A nanobody against a Marasmiaceae epoxide hydrolase

The surface that the nanobody covered on this epoxide hydrolase from Marasmiaceae was built from three parts of the chain: a helix near the N terminus, a stretch of strand with an adjoining loop, and a C-terminal helix rich in aromatic residues. All structures and binding outcomes here were predicted by computation, and none was measured in an assay.

Target sequence: MTTTAERDALISVLCQSWHWDSNDEHMIIFEAGGTGQLISRAEMNVWIASQFIWKALDSTSAPVSRNQLCIEMQLTETRVPPWDSPSFTGRINEQVLTREAFVPKLYVITLERGTFLTSLDTQYKHKGGPEYSFQMTFDRSPYPPREEWREPEGGPETLKIWEKKTFCAGKIEGGEKKSWFKNLFQ

Starting nanobody: QVQLVESGGGLVQAGGSLRLSCAASGFIFGLAAPGWYRQAPGKEREFVAAILSSGGDTYYADSVKGRFTISRDNAKNTVYLQMNSLKPEDTAVYYCAVVDLSSTDPSGYKFYWGQGTQVTVSS

This is the structural model for those sequences.
């Protein structure tokens, strides 16, 4: 059973910027005040730039491990910068997603400390990519499933946006790459 | 309250093996880096090995590489040190240590120490 202090520590870790790739194309940001940002883009295309609301839940019907949180998360139509600009004319959020994408959903999130590559770099087995000190894994993708897209063909299907559920945070800077773990023990 | 309980120490002949265990409680083990230090009589405490969470990253002091293996069982909140090919120079009190890495800021990292277990390697 997770104590209040332990739950607060998990929430503190959660409240970072989380990256599926090293080019900040697919990312999720949790903010301590119960808001966050969900972003999915590639080159000149943006599909999702949504402010979401969230809250950590006490125990649910399913047991959770001590390094897990159960959260409720709800995407909104509210655009996050820079895609909230009046000059931005692309179709995003509710214009590419169905109404079902914006209902509250429950997730179980697992948080780990270590040395991690992004999911993209892991997929390509690119061992020279940037490394991160935290990993977050959702029990299912925070991106809406295929059936909640108005036109999933093309970019969303090619990128498998609705399959992205493992993210990393806490980029380990180049000079610290070899030594950050060792420095914990000096 | 954090507790670290070591076991598995003892007397062994050179070339032998021992397995140390450290049972940990009072923090989120999946957000921690457990490890081992040792201190021989008249010497300063020295780092032996450490392991990060389920990612499996390990670090060893040069003097023990290839002979010692650190591992962890997250379900039991336990870290192990398998010590093979032991030498008289390995004689020391071995301390379990845990760095609580639940803070995103290094100034918030917290170190905890066990009481130690004696390992004596006779020639």
């Amino acid at each position: 059973m997770t104590t209040t202090a332990e739950r607060d520590a998990l929430i503190s870790v959660l409240c970072q910027s989380w990256h599926w790739d090293s080019n900040d194309e697919h990312m999720i940001i949790f903010e301590a005040g119960g808001t966050g940002q969900l972003i999915s883009r590639a080159e000149m295309n943006v599909w999702i730039a949504s402010q979401f609301i969230w809250k950590a839940l006490d125990s649910t019907s399913a047991p959770v491990s001590r390094n897990q949180l159960c959260i409720e998360m709800q995407l909104t139509e509210t655009r996050v910068p820079p895609w909230d600009s009046p000059s931005f004319t692309g179709r995003i959020n509710e214009q590419v997603l169905t109404r079902e994408a914006f209902v509250p959903k429950l997730y179980v999130i697992t948080l780990e400390r270590g040395t991690f590559l992004t999911s993209l770099d892991t997929q390509y087995k690119h061992k020279g990519g940037p490394e991160y000190s935290f990993q977050m894994t959702f029990d299912r993708s925070p991106y809406p499933p295929r059936e909640e897209w108005r036109e999933p063909e093309g970019g969303p299907e090619t990128l498998k946006i609705w399959e992205k559920k493992t993210f990393c945070a806490g980029k380990i800077e180049g000079g610290e790459k070899k030594s950050w773990f060792k420095n914990l023990f000096q | 309250q954090v507790q670290l309980v070591e076991s598995g120490g003892g007397l062994v002949q050179a070339g032998g093996s021992l397995r140390l265990s450290c049972a940990a409680s009072g923090f989120i083990f999946g957000l921690a880096a457990p490890g081992w230090y040792r201190q021989a009589p008249g010497k300063e405490r020295e780092f032996v090995a450490a392991i990060l969470s389920s990612g499996g990253d390990t670090y060893y002091a040069d003097s023990v590489k290839g002979r010692f293996t650190i591992s962890r069982d997250n379900a039991k909140n336990t870290v192990y040190l398998q010590m093979n090919s032991l030498k008289p120079e390995d004689t020391a009190v071995y301390y379990c240590a845990v760095v609580d890495l639940s803070s995103t800021d290094p100034s918030g990292y917290k170190f905890y120490w066990g009481q130690g277990t004696q390992v004596t390697v006779s020639s």

Numbering runs sequentially along each chain and follows no antibody scheme. A script chose the changes, and each mutant was made from and compared with the working design, meaning the best one so far.

The first mutant changed Tyr59 to Asp in the binder's CDR2. The starting nanobody had no reliable placement on the target, so the tyrosine had no assignable contacts. With this change, binding was expected to decrease. The mutant could not be placed either, which left the cost of trading a ring for a carboxylate unexplained.

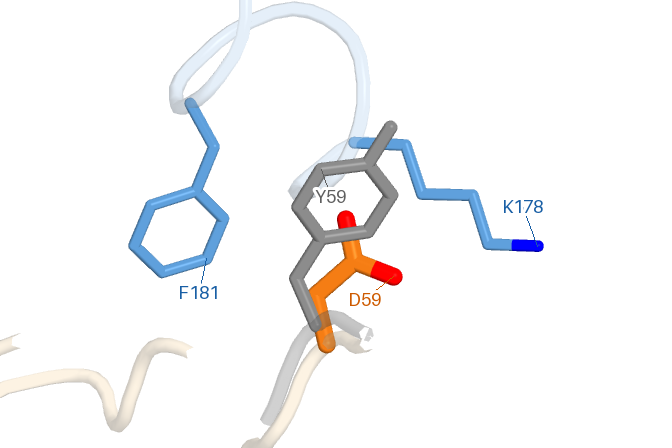
Tyr59 to Asp near target Lys178 and Phe181, with the old binder laid onto the new pose, the old side chain gray, the new one orange and target residues blue. Only one of the repeated predictions is pictured each time, with dashes for its possible hydrogen bonds; the discussion ignores those that don't recur across predictions.

Ser54 to Gly, also in CDR2, replaced another residue with no assignable partners. Carrying it, the binder improved in predicted binding and became the working design. It now took a definite position, with a hydrogen bond between the backbones of Gly54 and target Arg113. Glycine allows backbone angles that serine disfavors, and may have let the loop turn to meet the target strand.

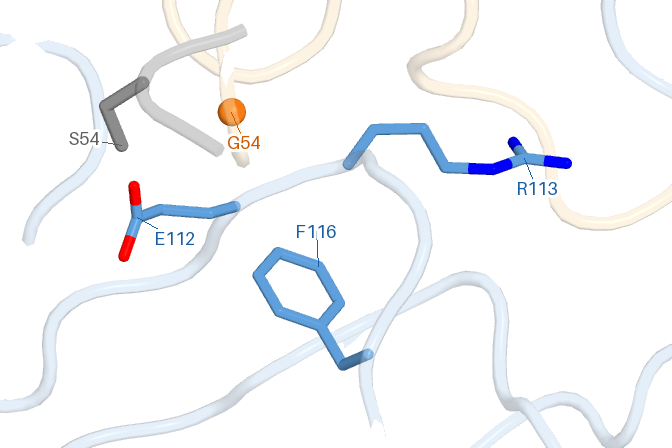
Ser54 to Gly, with target Glu112, Arg113 and Phe116.

Leu101 to Glu and Ser103 to Lys came together in CDR3. Both old residues hydrogen-bonded through their backbones to target Arg113, and the leucine also lay against that arginine and target Leu184. The pair severely impaired modelled binding, and no dependable pose remained. Either new charge could have been responsible, the glutamate by replacing a nonpolar contact or the lysine by repelling the arginine.

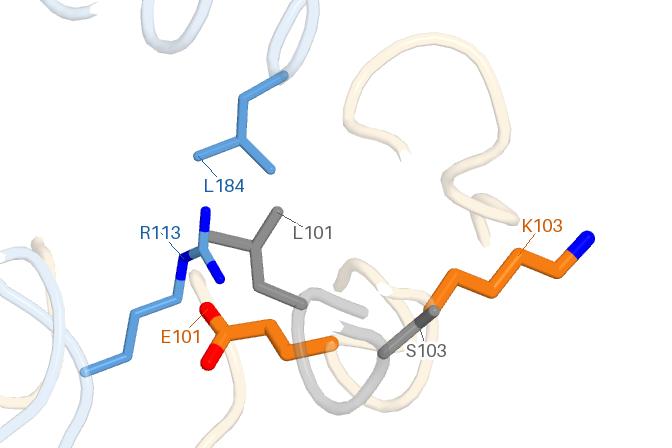
Leu101 to Glu and Ser103 to Lys, with target Arg113 and Leu184.

Leu31 to Phe altered a CDR1 residue that nestled against target Leu111, Glu112, Arg113 and Phe134. Predicted engagement of the target waned, and the binder's position became uncertain. Since phenylalanine is also hydrophobic, the likely trouble was shape, with a broad, rigid ring fitting the strand surface less well than leucine.

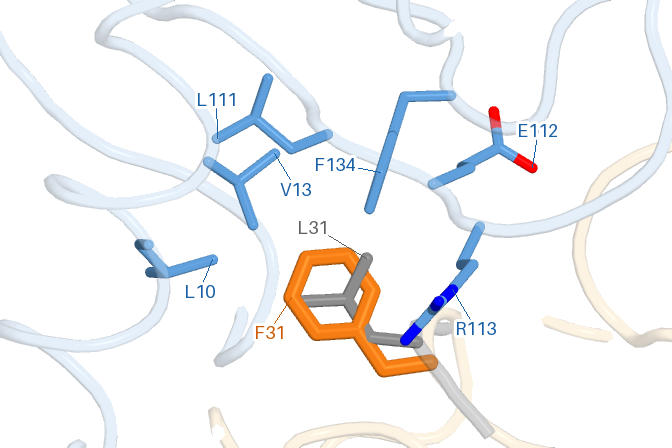
Leu31 to Phe among target Leu10, Val13, Leu111, Glu112, Arg113 and Phe134.

Gly55 to Glu in CDR2 was paired with Ser102 to Asp in CDR3. The glycine had grazed target Glu112 and Phe116, and the serine target Ala9 and Val13. Binding was expected to fall far below that of the working design, and the mutant found no settled position. One carboxylate would have sat near another acid and the other near nonpolar side chains, so both were plausible culprits.

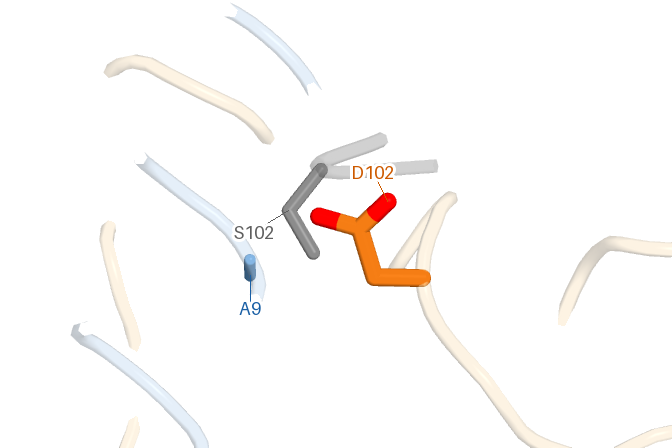
Ser102 to Asp beside target Ala9, with the mutant laid onto the earlier pose.

Gly26 to Ala added a methyl group in CDR1, where the glycine only brushed target Glu6 and Arg66. The resulting binder was greatly impaired in predicted binding and had no clear pose. Such light contacts did not explain the loss, though the loop may have needed a conformation peculiar to glycine.

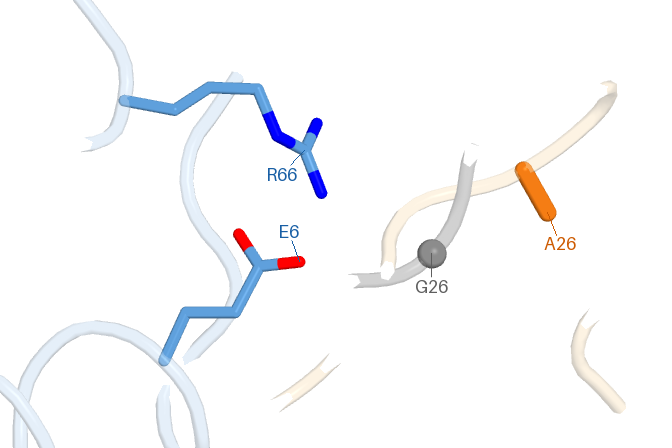
Gly26 to Ala near target Glu6 and Arg66, with the mutant laid onto the earlier pose.

Thr104 to Val changed a CDR3 residue resting on target Gln16 and Phe134. Introduced into the binder, it improved computed binding and was carried forward. Valine kept the same partners. It has nearly the shape of threonine, with a methyl in place of the hydroxyl, so it probably suited the aromatic ring better and avoided the cost of stripping water from a polar group.

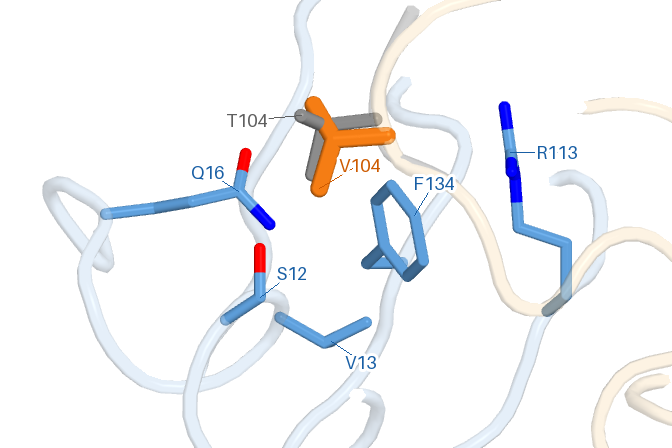
Thr104 to Val, with target Ser12, Val13, Gln16, Arg113 and Phe134.

The next mutant combined Gly56 to Asp with Val104 to Asn. Gly56, in CDR2, had no consistent target contact, while the valine lay on target Gln16 and Phe134. Modelled engagement dropped sharply, and the complex was no longer well defined. A polar amide at 104 would plausibly undo the benefit of valine, but the aspartate could also have disturbed CDR2.

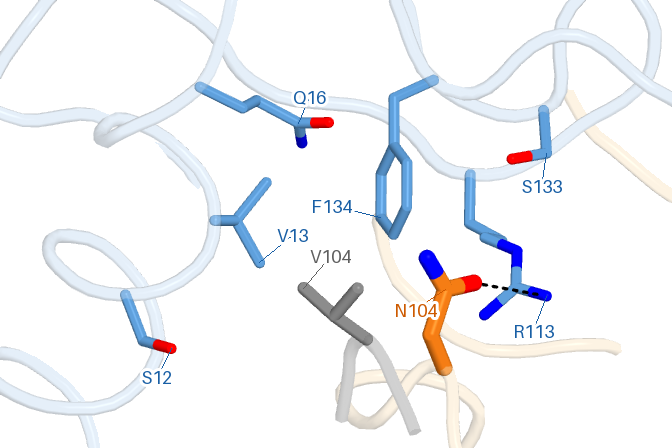
Val104 to Asn, with target residues including Val13, Gln16, Arg113 and Phe134.

Leu101 to Phe enlarged the CDR3 side chain that lay against target Arg113 and Leu184, where the binder's backbone also bonded to the arginine. A large decrease in binding was expected, and no reliable placement emerged. This change stood alone and kept the position nonpolar, suggesting that the site depended on leucine's size and branching as well as its hydrophobicity.

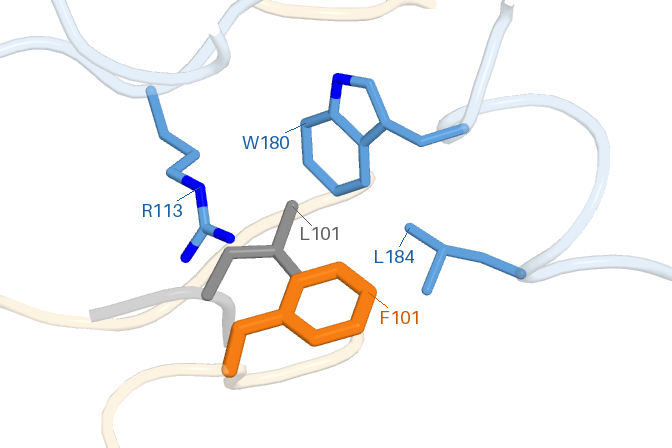
Leu101 to Phe near target Arg113, Trp180 and Leu184, with the mutant laid onto the earlier pose.

Asp57 to Leu came with Ser102 to Val. The CDR2 aspartate had hydrogen-bonded to target Thr115 and leaned on Phe181, while the serine skimmed target Ala9 and Val13. With both changes, the binder was much poorer in predicted binding and lost its defined pose. Leucine cannot make the aspartate's hydrogen bond, which was one likely cost, although a branched residue at 102 may have been another.

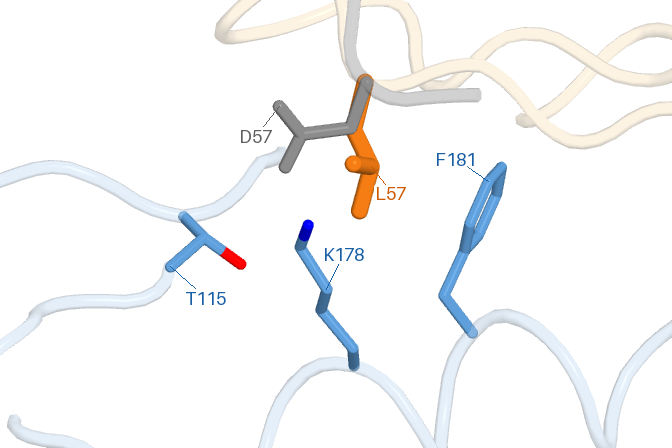
Asp57 to Leu, with target Thr115, Lys178 and Phe181.

Leu31 to Asn replaced the CDR1 leucine, which in this working design contacted target Leu111, Glu112 and Arg113. The change strongly impaired computed binding and left the pose unresolved. Asparagine is close to leucine in size, so the loss suggested that this patch of strand needed a nonpolar partner.

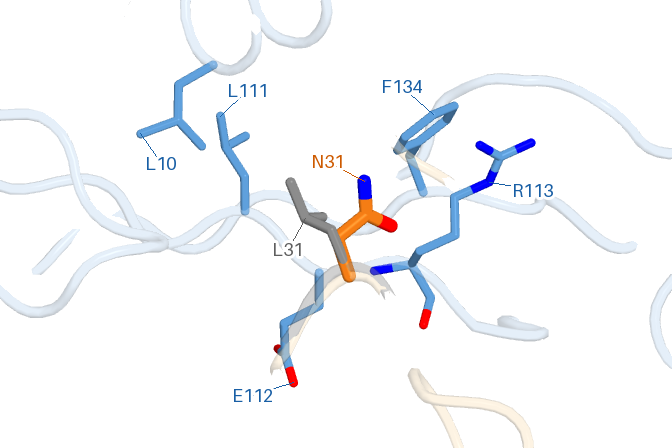
Leu31 to Asn near target Leu111, Glu112, Arg113 and Phe134, with the mutant laid onto the earlier pose.

Phe27 to Trp in CDR1 was combined with Leu101 to Thr. The phenylalanine had made glancing contact with target Glu6 and Arg66, and the leucine sat against target Arg113 and Leu184. Predicted engagement fell steeply, with no trustworthy pose. Threonine was probably too short and polar to stand in for leucine, though the bulkier tryptophan could have contributed.

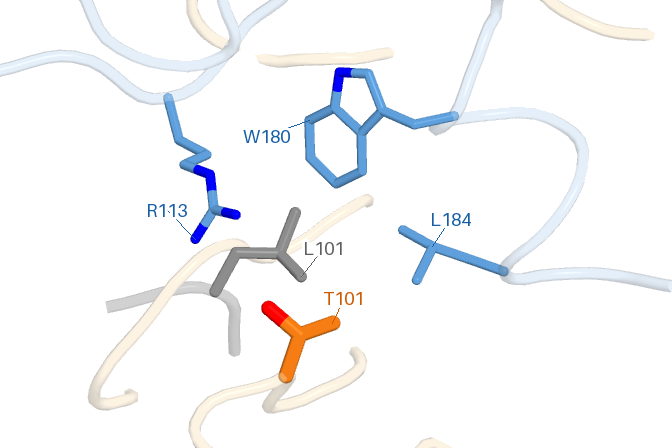
Leu101 to Thr near target Arg113, Trp180 and Leu184, with the mutant laid onto the earlier pose.

Ala33 to Ser added a hydroxyl to a CDR1 side chain pressed against target Phe185. Binding was expected to decrease greatly, and the binder could not be placed with confidence. The alanine methyl probably fitted snugly against the ring, where a hydroxyl would be shielded from water without gaining a partner.

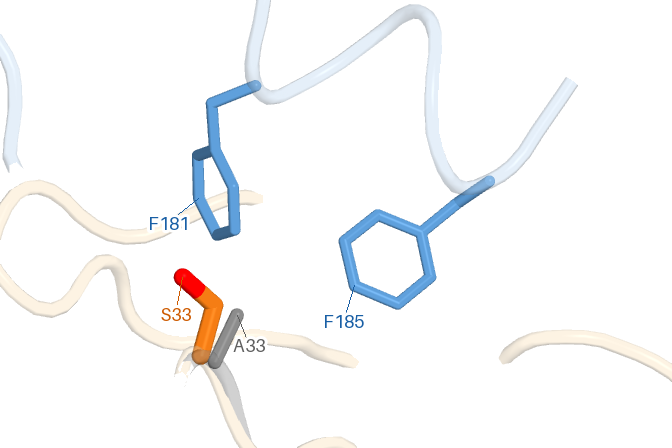
Ala33 to Ser near target Phe181 and Phe185, with the mutant laid onto the earlier pose.

Leu31 to Asp and Ser102 to Ile changed the leucine lying on target Leu111, Glu112 and Arg113 and the serine at the edge of target Ala9 and Val13. Carrying these, the binder was severely impaired in modelled binding and had no settled orientation. A charge at 31 likely suffered for the same reason as asparagine, but the isoleucine's share could not be separated.

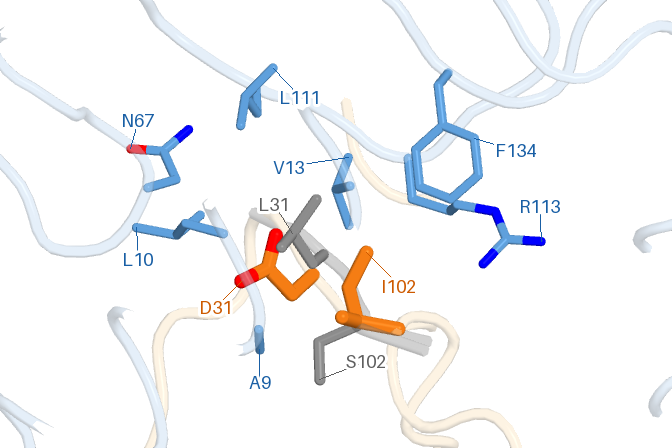
Leu31 to Asp and Ser102 to Ile near target Ala9, Val13, Leu111, Arg113 and Phe134, with the mutant laid onto the earlier pose.

Gly55 to Ser was paired with Phe111 to Lys in the binder's CDR3. The glycine had lightly touched target Glu112 and Phe116, and the phenylalanine target Leu184. Together the changes improved predicted binding, and both entered the working design. Ser55 lay against target Gly114 and Phe116 and hydrogen-bonded to the backbone of Thr115. Lys111 grazed target Leu184, Phe185 and Gln186, while binder Ala50 lost its contact with target Phe181. The gain may have come from the new hydrogen bond, from a lysine near the end of the target chain, or from both.

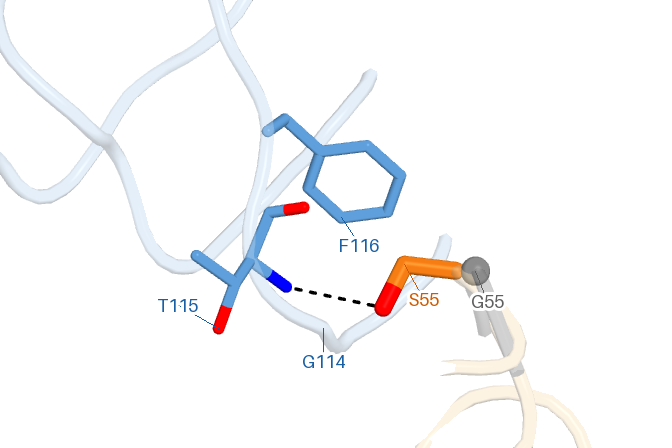
Gly55 to Ser, with target Gly114, Thr115 and Phe116.

Ser55 to Tyr then replaced that serine, with its contacts along target Gly114, Thr115 and Phe116. Computed engagement waned. Yet the tyrosine reached across target Thr115, Phe116, Leu117 and Glu131, hydrogen-bonded to Glu131, and paired its backbone with that of Thr115. Binder Ser53 also gained a backbone bond to Thr115, but Gly54 lost its bond to target Arg113. The large ring seemed to have shifted CDR2 along the target, and the added contacts apparently did not repay the shift.

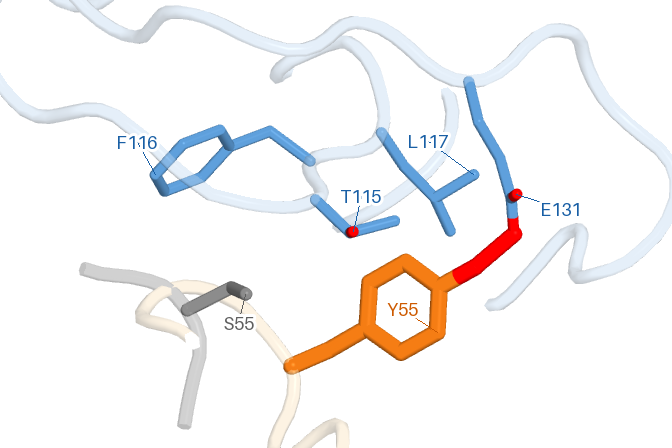
Ser55 to Tyr with target Thr115, Phe116, Leu117 and Glu131, the old binder laid onto the new pose.

Leu52 to Ile moved the branch point of a CDR2 side chain that contacted target Gly114, Trp180 and Phe181. Binding was expected to stay about level, and the working design kept its leucine. Isoleucine held Gly114 and Phe181 but lost Trp180, while binder Ser55 gained a backbone bond with target Arg113. The loss and the gain may have roughly cancelled.

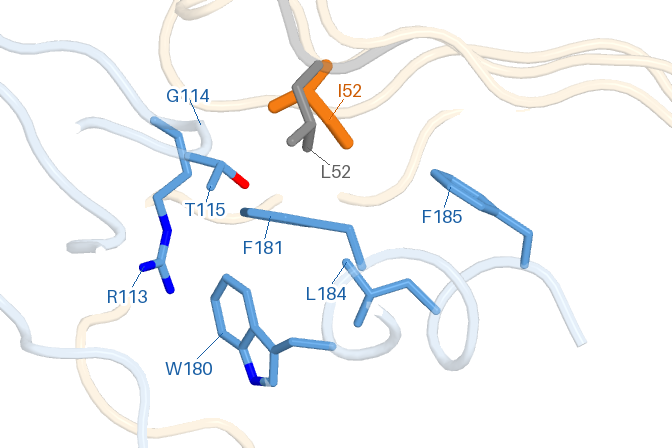
Leu52 to Ile, with target residues including Arg113, Gly114, Trp180 and Phe181.

Pro34 to Leu in CDR1 was combined with Leu52 to Ile. The proline had no lasting target contact, and Leu52 lay on target Gly114, Trp180 and Phe181. With the pair, the binder improved in predicted binding, and both changes were kept. Leu34 only just reached target Phe185, while Ile52 held the leucine's partners and added Arg113. Binder Ala50 regained target Phe181, and Ser55 made a backbone bond with Arg113. Since Ile52 alone had been neutral, the gain appeared to need Leu34, by itself or in combination. Replacing proline restores a backbone NH and may have helped neighboring residues settle against the target helix.

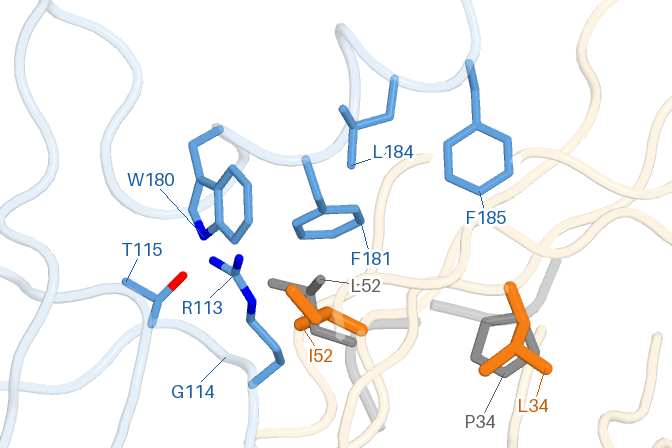
Leu52 to Ile and Pro34 to Leu, with target residues including Arg113, Gly114, Trp180, Phe181 and Phe185.

That mutant was the best design overall, with a confidently modelled interface and predicted binding far better than at the start. It carried Pro34 to Leu, Leu52 to Ile, Ser54 to Gly, Gly55 to Ser, Thr104 to Val and Phe111 to Lys.

Final nanobody: QVQLVESGGGLVQAGGSLRLSCAASGFIFGLAALGWYRQAPGKEREFVAAIISGSGDTYYADSVKGRFTISRDNAKNTVYLQMNSLKPEDTAVYYCAVVDLSSVDPSGYKKYWGQGTQVTVSS

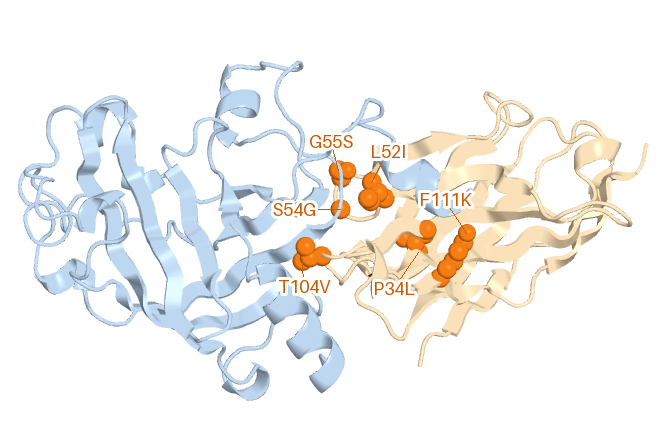
The whole final complex, with the target pale blue, the binder pale orange and side chains that differ from the start as orange spheres.

The predictions favored a binder organized around target Arg113 and the loop following it. Binder Gly30, Gly54 and Ser55 paired with the arginine's backbone, while Tyr109 and the backbones of Leu101 and Ser103 also hydrogen-bonded to that residue. Ser55 and Asp57 bonded to target Thr115. This region appeared to suit glycine at binder position 54, a small polar side chain at 55 and a hydrogen-bond acceptor at 57.

Around those bonds, the models favored closely fitted nonpolar side chains: leucine at binder positions 31 and 101, valine at 104 against target Phe134, and alanine at 33 against target Phe185. Leucine or isoleucine served at 52, and leucine was preferred to proline at 34 alongside Ile52. Binder Tyr37, Phe47, Ala50, Tyr59 and Val99 completed the cover over the target's C-terminal helix, with Lys111 bonded to the backbone of target Leu184, and binder Ile28 rested on the N-terminal helix.

The predictions argued against aromatic rings at binder positions 31, 55 and 101, polar groups at 31 and 33, aspartate at 59 and even alanine in place of Gly26. Every mutant that added an acidic residue or altered Ser102 was also predicted to bind less well, although most of the former and all of the latter carried a second change that may have been the cause.